# Minibinder mutations against small ribosomal subunit protein uS10

The target was small ribosomal subunit protein uS10.

Target sequence: MKLRIFFKSFDKQKINFISQNLRKFLITKNYSVSGIIALPIKIKKFCVLRSPHVNKDSREHLEIRSYKQFMDVTTESLAIFNALLNFQIPAEVASSIKIL

Starting binder: HESRRARRQRIKEALMVRVLVKIVNAKLAIRVYRLEQARVRKYMGGKQRMLAAYQRRIDKNQRLLRRFQRELRRVEAE

All structures were modeled, and the changes in binding are estimates drawn from them that no experiment has checked.

## Round 1: E36M

E36M left predicted binding about the same, so the starting design remained the parent, the best design so far. The glutamate, on the binder's first helix, had only grazed A91 in a target loop, whereas methionine rested against it. That closer nonpolar contact brought no clear benefit.

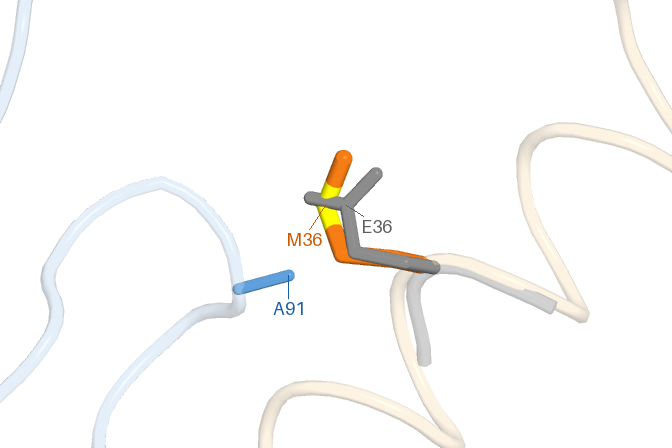
E36M beside target A91, with the old side chain in gray, the new one in orange and target residues in blue. Each close-up shows one of several predicted models, with close polar atoms joined by dashes; the description keeps to bonds found in a majority of the models.

## Round 2: L28Q

L28Q was disfavored by the calculation and was dropped. Leucine, midway along the first helix, had lain against S95 on a target strand. Glutamine kept that contact and added a hydrogen bond to the serine, which may not have repaid the cost of desolvating and ordering a long polar side chain.

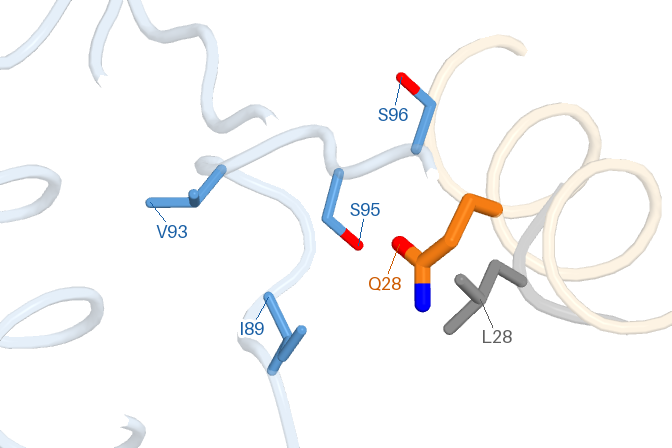
L28Q with target I89, V93, S95 and S96.

## Round 3: L20M

With L20M, computed binding was essentially unchanged, and the parent stayed. Methionine covered the same target helix residues as leucine, L78 and F81, while binder L28 picked up a contact with target L85. This hydrophobic patch appeared to accept either side chain.

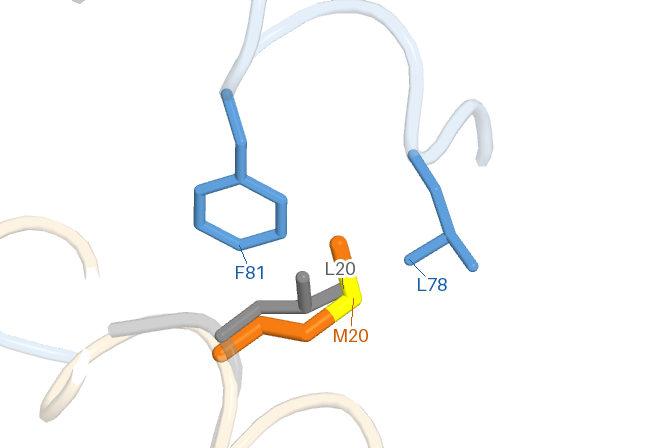
L20M beside target L78 and F81.

## Round 4: M16E/E36M

M16E/E36M came out about level with the parent and was not kept. Binder M16 had brushed target L78, and glutamate there made no lasting contact. Position 36 only skimmed target A91 before and after. Both positions seemed peripheral in this parent.

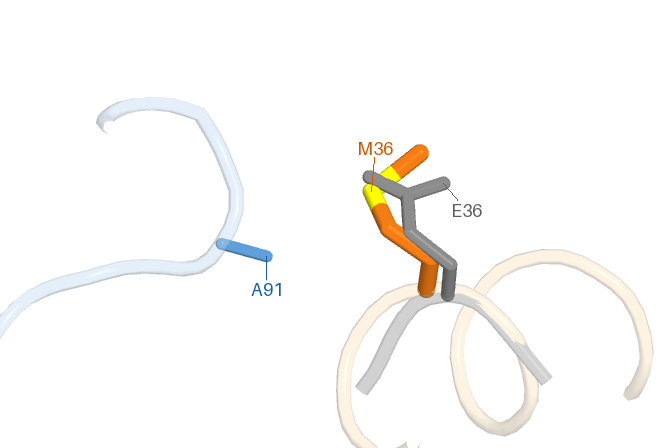
E36M, one mutation of the pair, near target A91.

## Round 5: R18L/R31W

Predicted binding was far weaker for R18L/R31W, which was discarded. Binder R18 had leaned on target I99, and binder R31 had hydrogen-bonded to the backbone of target L85 and F87. The variant could not be placed reliably on the target. Tryptophan probably could not reproduce arginine's backbone bonds, but neither mutation was tested alone.

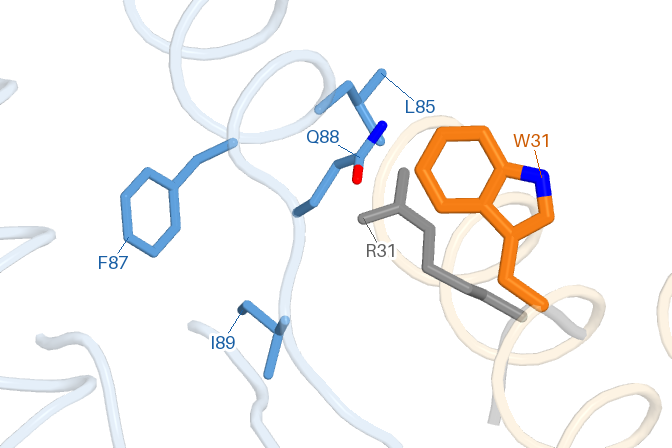
R31W with target L85, F87, Q88 and I89, the variant overlaid on the parent's pose.

## Round 6: V21D

V21D sent computed binding sharply down and was rejected. Valine had sat among target F81, I97 and I99, where a helix and a strand formed a hydrophobic surface. With aspartate, no dependable binding arrangement emerged. Burying a carboxylate among those nonpolar side chains was the likely cost.

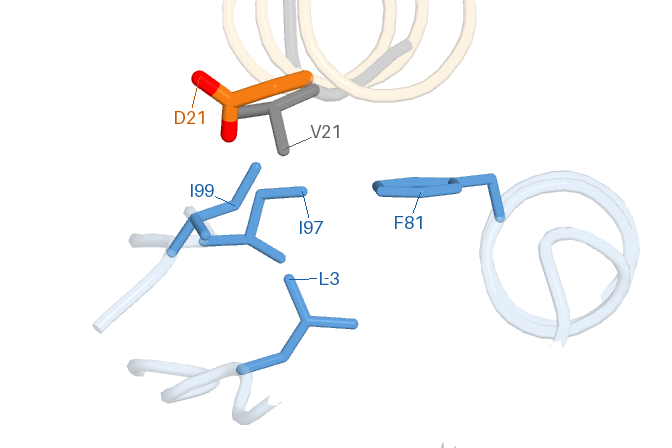
V21D with target L3, F81, I97 and I99.

## Round 7: N25H

N25H was a poorer predicted binder, so asparagine stayed. It had contacted target S96 and I97 and hydrogen-bonded to the I97 backbone. The histidine variant's placement was uncertain, perhaps because the larger ring could not meet the strand with the geometry of the small amide.

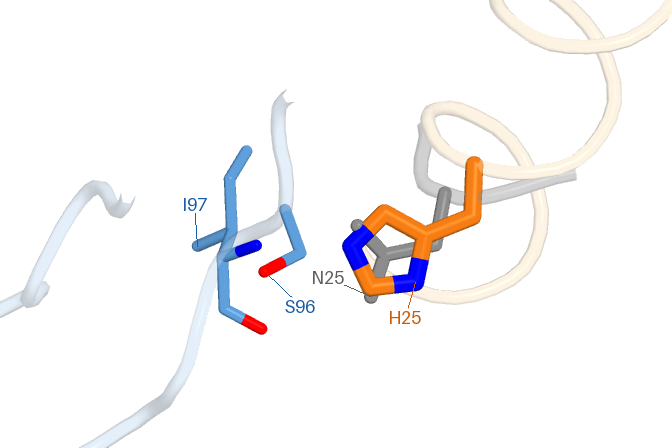
N25H beside target S96 and I97.

## Round 8: V21F/R31Y

The calculation strongly disfavored V21F/R31Y, and the parent was retained. Binder V21 had fitted against target F81, I97 and I99, and binder R31 had bonded to the target backbone, but the variant gave no trustworthy complex. Phenylalanine may have been too bulky, and tyrosine lacked arginine's multiple hydrogen-bond donors. Their effects could not be separated.

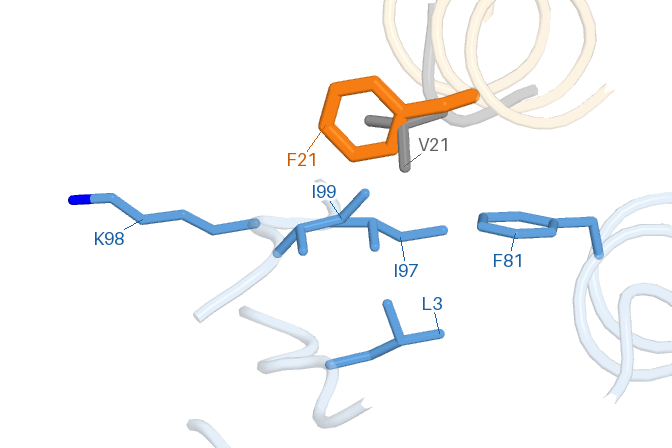
V21F with target L3, F81, I97, K98 and I99.

## Round 9: V32D

V32D weakened predicted binding and was set aside. Valine had made only glancing contact with target A91, while aspartate settled against target A94. The carboxylate gained no hydrogen bond or salt bridge with the target, so it may have lost water without compensation.

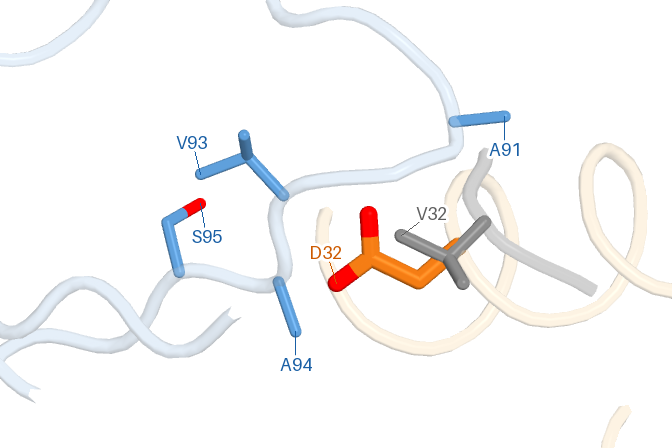
V32D with target A91, V93, A94 and S95.

## Round 10: L28S

L28S was inferior by the score and was not adopted. Leucine had rested on target S95, whereas the serine variant had no well-defined position on the target. Serine was possibly too short to reach across to the strand.

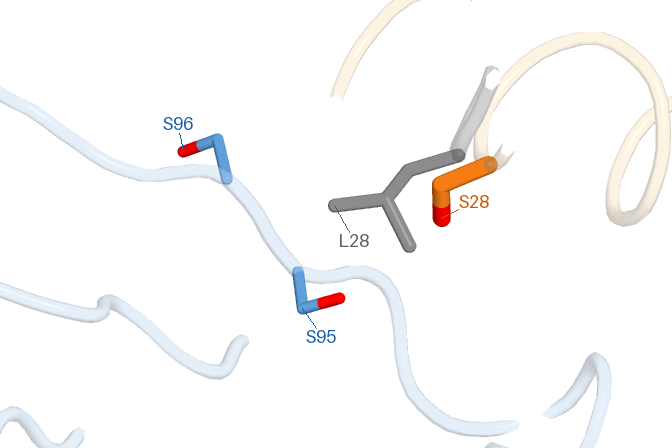
L28S near target S95 and S96, the variant overlaid on the parent's pose.

## Round 11: L28N

Computed binding went up with L28N, which became the parent. Asparagine preserved leucine's contact with target S95 and added a hydrogen bond to its backbone. Its length may have suited the strand better than that of glutamine or serine.

Other contacts shifted too. Binder V17 gained target L78, and binder R31 gained target I89 and A91, while binder L20 and V24 lost target L78 and F81, respectively.

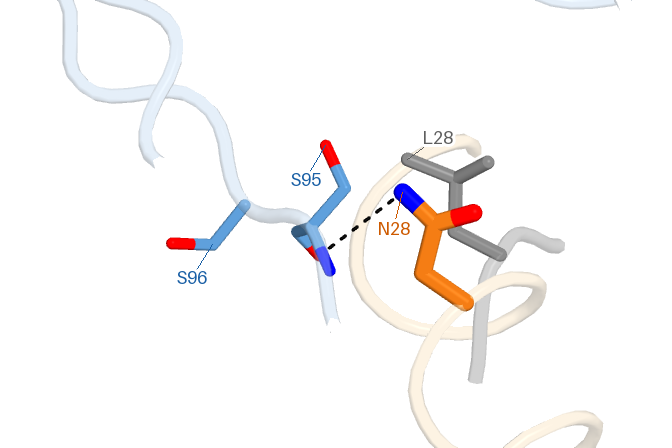
L28N beside target S95 and S96.

## Round 12: E36N

E36N gave a better predicted binder and was carried forward alongside L28N. Neither glutamate nor asparagine held a consistent contact with the target here, so the contacts did not explain the gain.

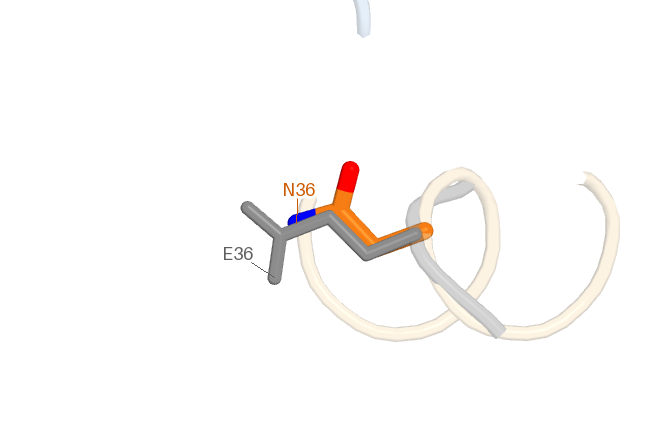
E36N, with no target residue close enough to be drawn.

## Round 13: R39Y

R39Y made predicted binding much weaker and was dropped. Arginine, farther along the first helix, had just reached target E92. Tyrosine instead lay against target F46 and I64, outside the usual site, and binder R31 lost its hydrogen bond to the target I89 backbone. The ring seemed to accompany a shift into a less favorable pose.

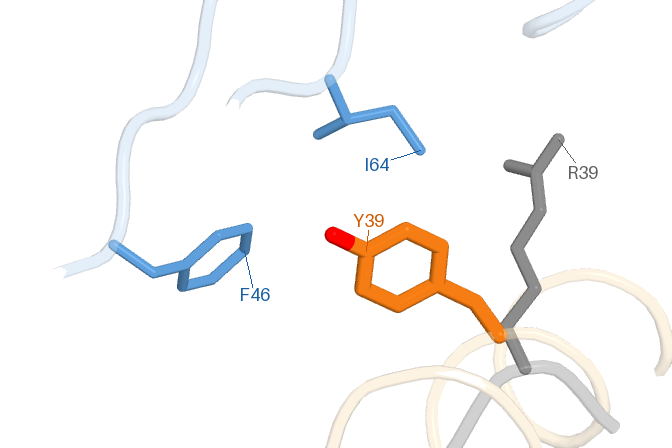
R39Y with target F46 and I64, the parent binder overlaid on the new pose.

## Round 14: L20H/R31V

Computed binding went down with L20H/R31V, and neither mutation was kept. Histidine maintained leucine's contact with target F81. In this parent, binder R31 had hydrogen-bonded to the backbone of target I89, P90 and V93, but valine retained only nonpolar contact with target A91. Binder N28 also traded its packing and backbone bond at target S95 for a side-chain bond. Losing the arginine's hold on the loop was a plausible cause, though a more polar residue at position 20 could have contributed.

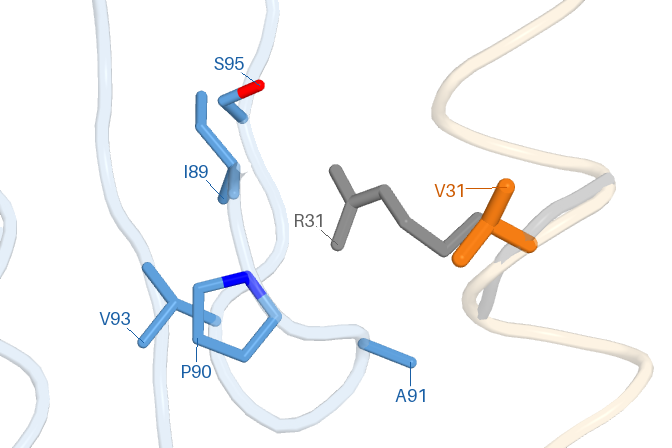
R31V with target I89, P90, A91, V93 and S95.

## Round 15: V32H

V32H was favored by the calculation and joined L28N/E36N in the parent. Histidine kept valine's contact with target A94 and added hydrogen bonds to the backbone of target A91 and V93. Unlike valine or aspartate, its side chain could donate to backbone carbonyls, which may explain the gain.

Binder L20, V24 and N25 gained contacts with target L78, F81 and I97, respectively. Meanwhile binder M16 left target L78, and binder N28 lost its packing and backbone bond at target S95.

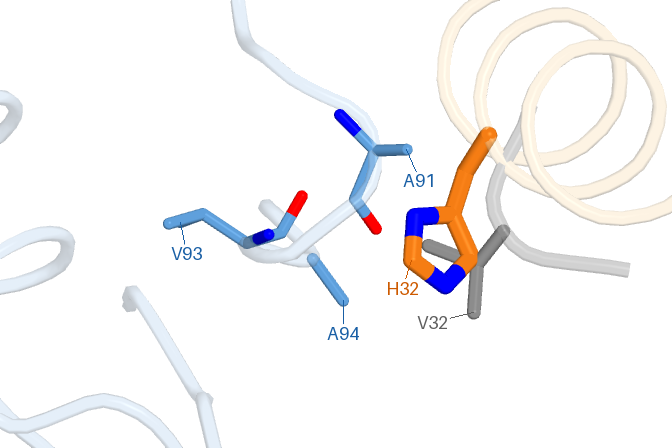
V32H with target A91, V93 and A94.

## Round 16: N36M

N36M was a far poorer predicted binder and was rejected. By now binder N36 was hydrogen-bonding to the target A91 backbone. Methionine could not make that bond and instead met target F10, away from the usual site. Binder R18, L20 and V24 lost contacts while M16, V17 and N28 gained some, suggesting that the helix had shifted. Methionine had been neutral in round 1, perhaps because the glutamate it replaced had no such bond to lose.

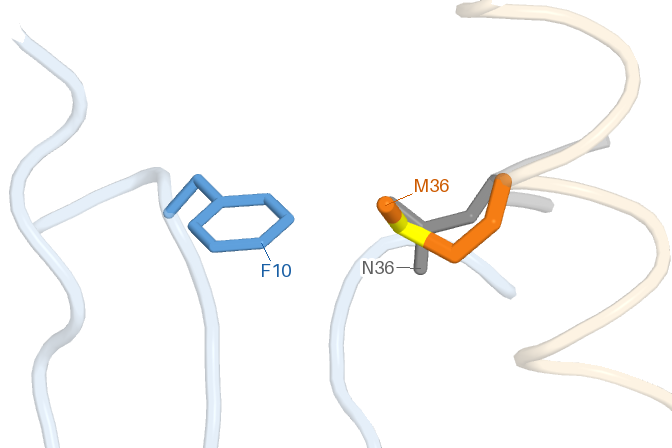
N36M with target F10, the parent binder overlaid on the new pose.

## Round 17: R39K

R39K made no appreciable difference to computed binding, so arginine remained. It had lightly touched target A91 and E92, whereas lysine formed a salt bridge with E92. At the rim of the interface, water may have screened that charge pair enough to leave little benefit.

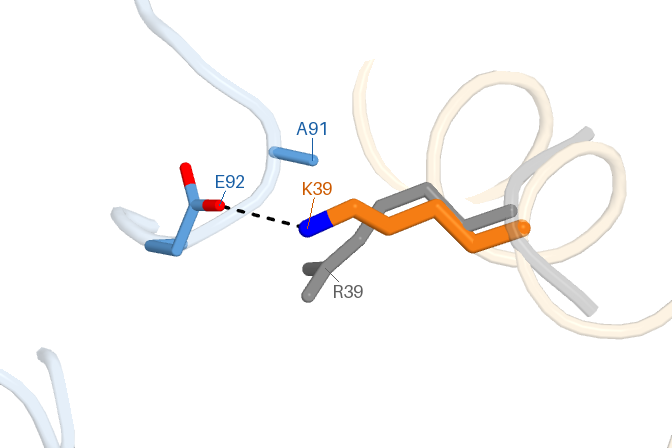
R39K beside target A91 and E92.

## Round 18: L20F/R39Y

L20F/R39Y was far inferior by the score and was discarded. Phenylalanine kept target F81 but lost target L78, and tyrosine moved from the target loop to target I64. Binder H32 and N36 lost their backbone bonds to target V93 and A91, respectively, although binder V17 and N28 gained contacts. R39Y alone had been strongly disfavored in an earlier parent, making it the likelier cause, while the effect of L20F remained unknown.

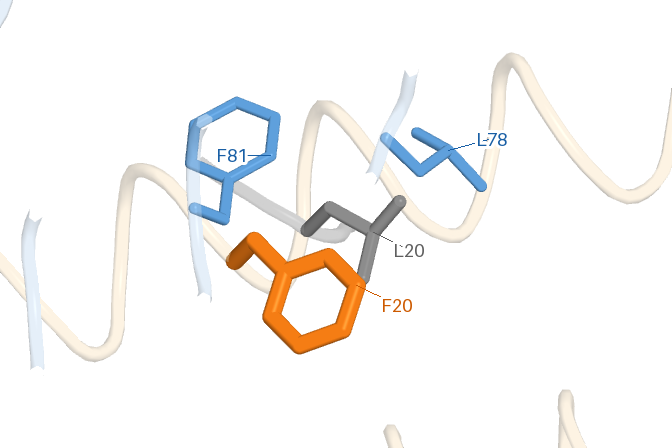
L20F beside target L78 and F81.

## Round 19: E13R/N28L

Predicted binding was stronger with E13R/N28L, and both mutations were kept. Binder E13 had made no stable target contact, whereas arginine formed a salt bridge with target E76 and a hydrogen bond to its backbone. Binder N28 had been only loosely touching target L85 and S95, and the restored leucine nestled against L85. Binder R39 gained target A91, while binder R18 and V21 lost target I99. The new charge pair and the nonpolar contact were both plausible contributors, but neither was isolated.

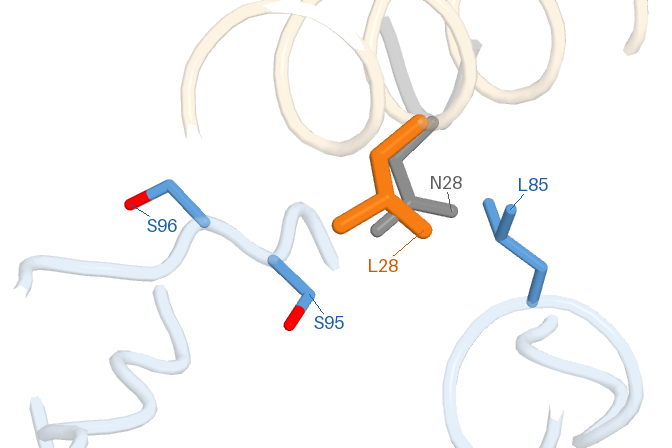
N28L with target L85, S95 and S96.

## The final design and what uS10 wants from a binder

The round 19 variant was the best overall. It differed from the start by E13R/V32H/E36N and was a far better predicted binder, with a confidently modeled interface.

Final binder: HESRRARRQRIKRALMVRVLVKIVNAKLAIRHYRLNQARVRKYMGGKQRMLAAYQRRIDKNQRLLRRFQRELRRVEAE

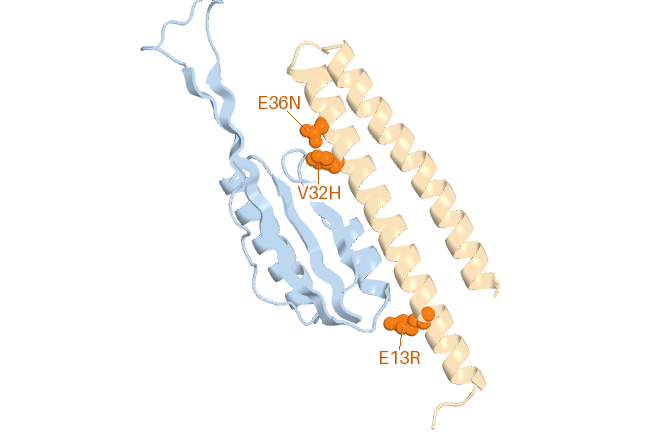
The final complex, with the target in pale blue, the binder in pale orange and side chains that differ from the start as orange spheres.

The predictions favored a single binder helix with an aliphatic center. Binder V17, L20, V21, V24 and L28 together covered target M1, L78, F81, L85, I97 and I99. Position 20 accepted leucine or methionine, and position 21 did best with compact, nonpolar valine. Position 28 appeared to depend on context: asparagine beat leucine early, leucine returned in the best design, and glutamine and serine were disfavored.

Beyond that center, the predictions favored polar side chains able to hydrogen-bond to the target backbone. Binder N25 reached target I97, binder R31 reached target L85 and F87, and binder H32 and N36 held the target loop around A91. Arginine at position 13 complemented target E76, though its support came from a paired mutation, and position 39 accepted arginine or lysine.

The calculations argued against aspartate at binder positions 21 and 32, histidine at 25, methionine in place of the hydrogen-bonded N36, and tyrosine at 39. Every variant that replaced binder R31 was also disfavored, although each carried a second mutation.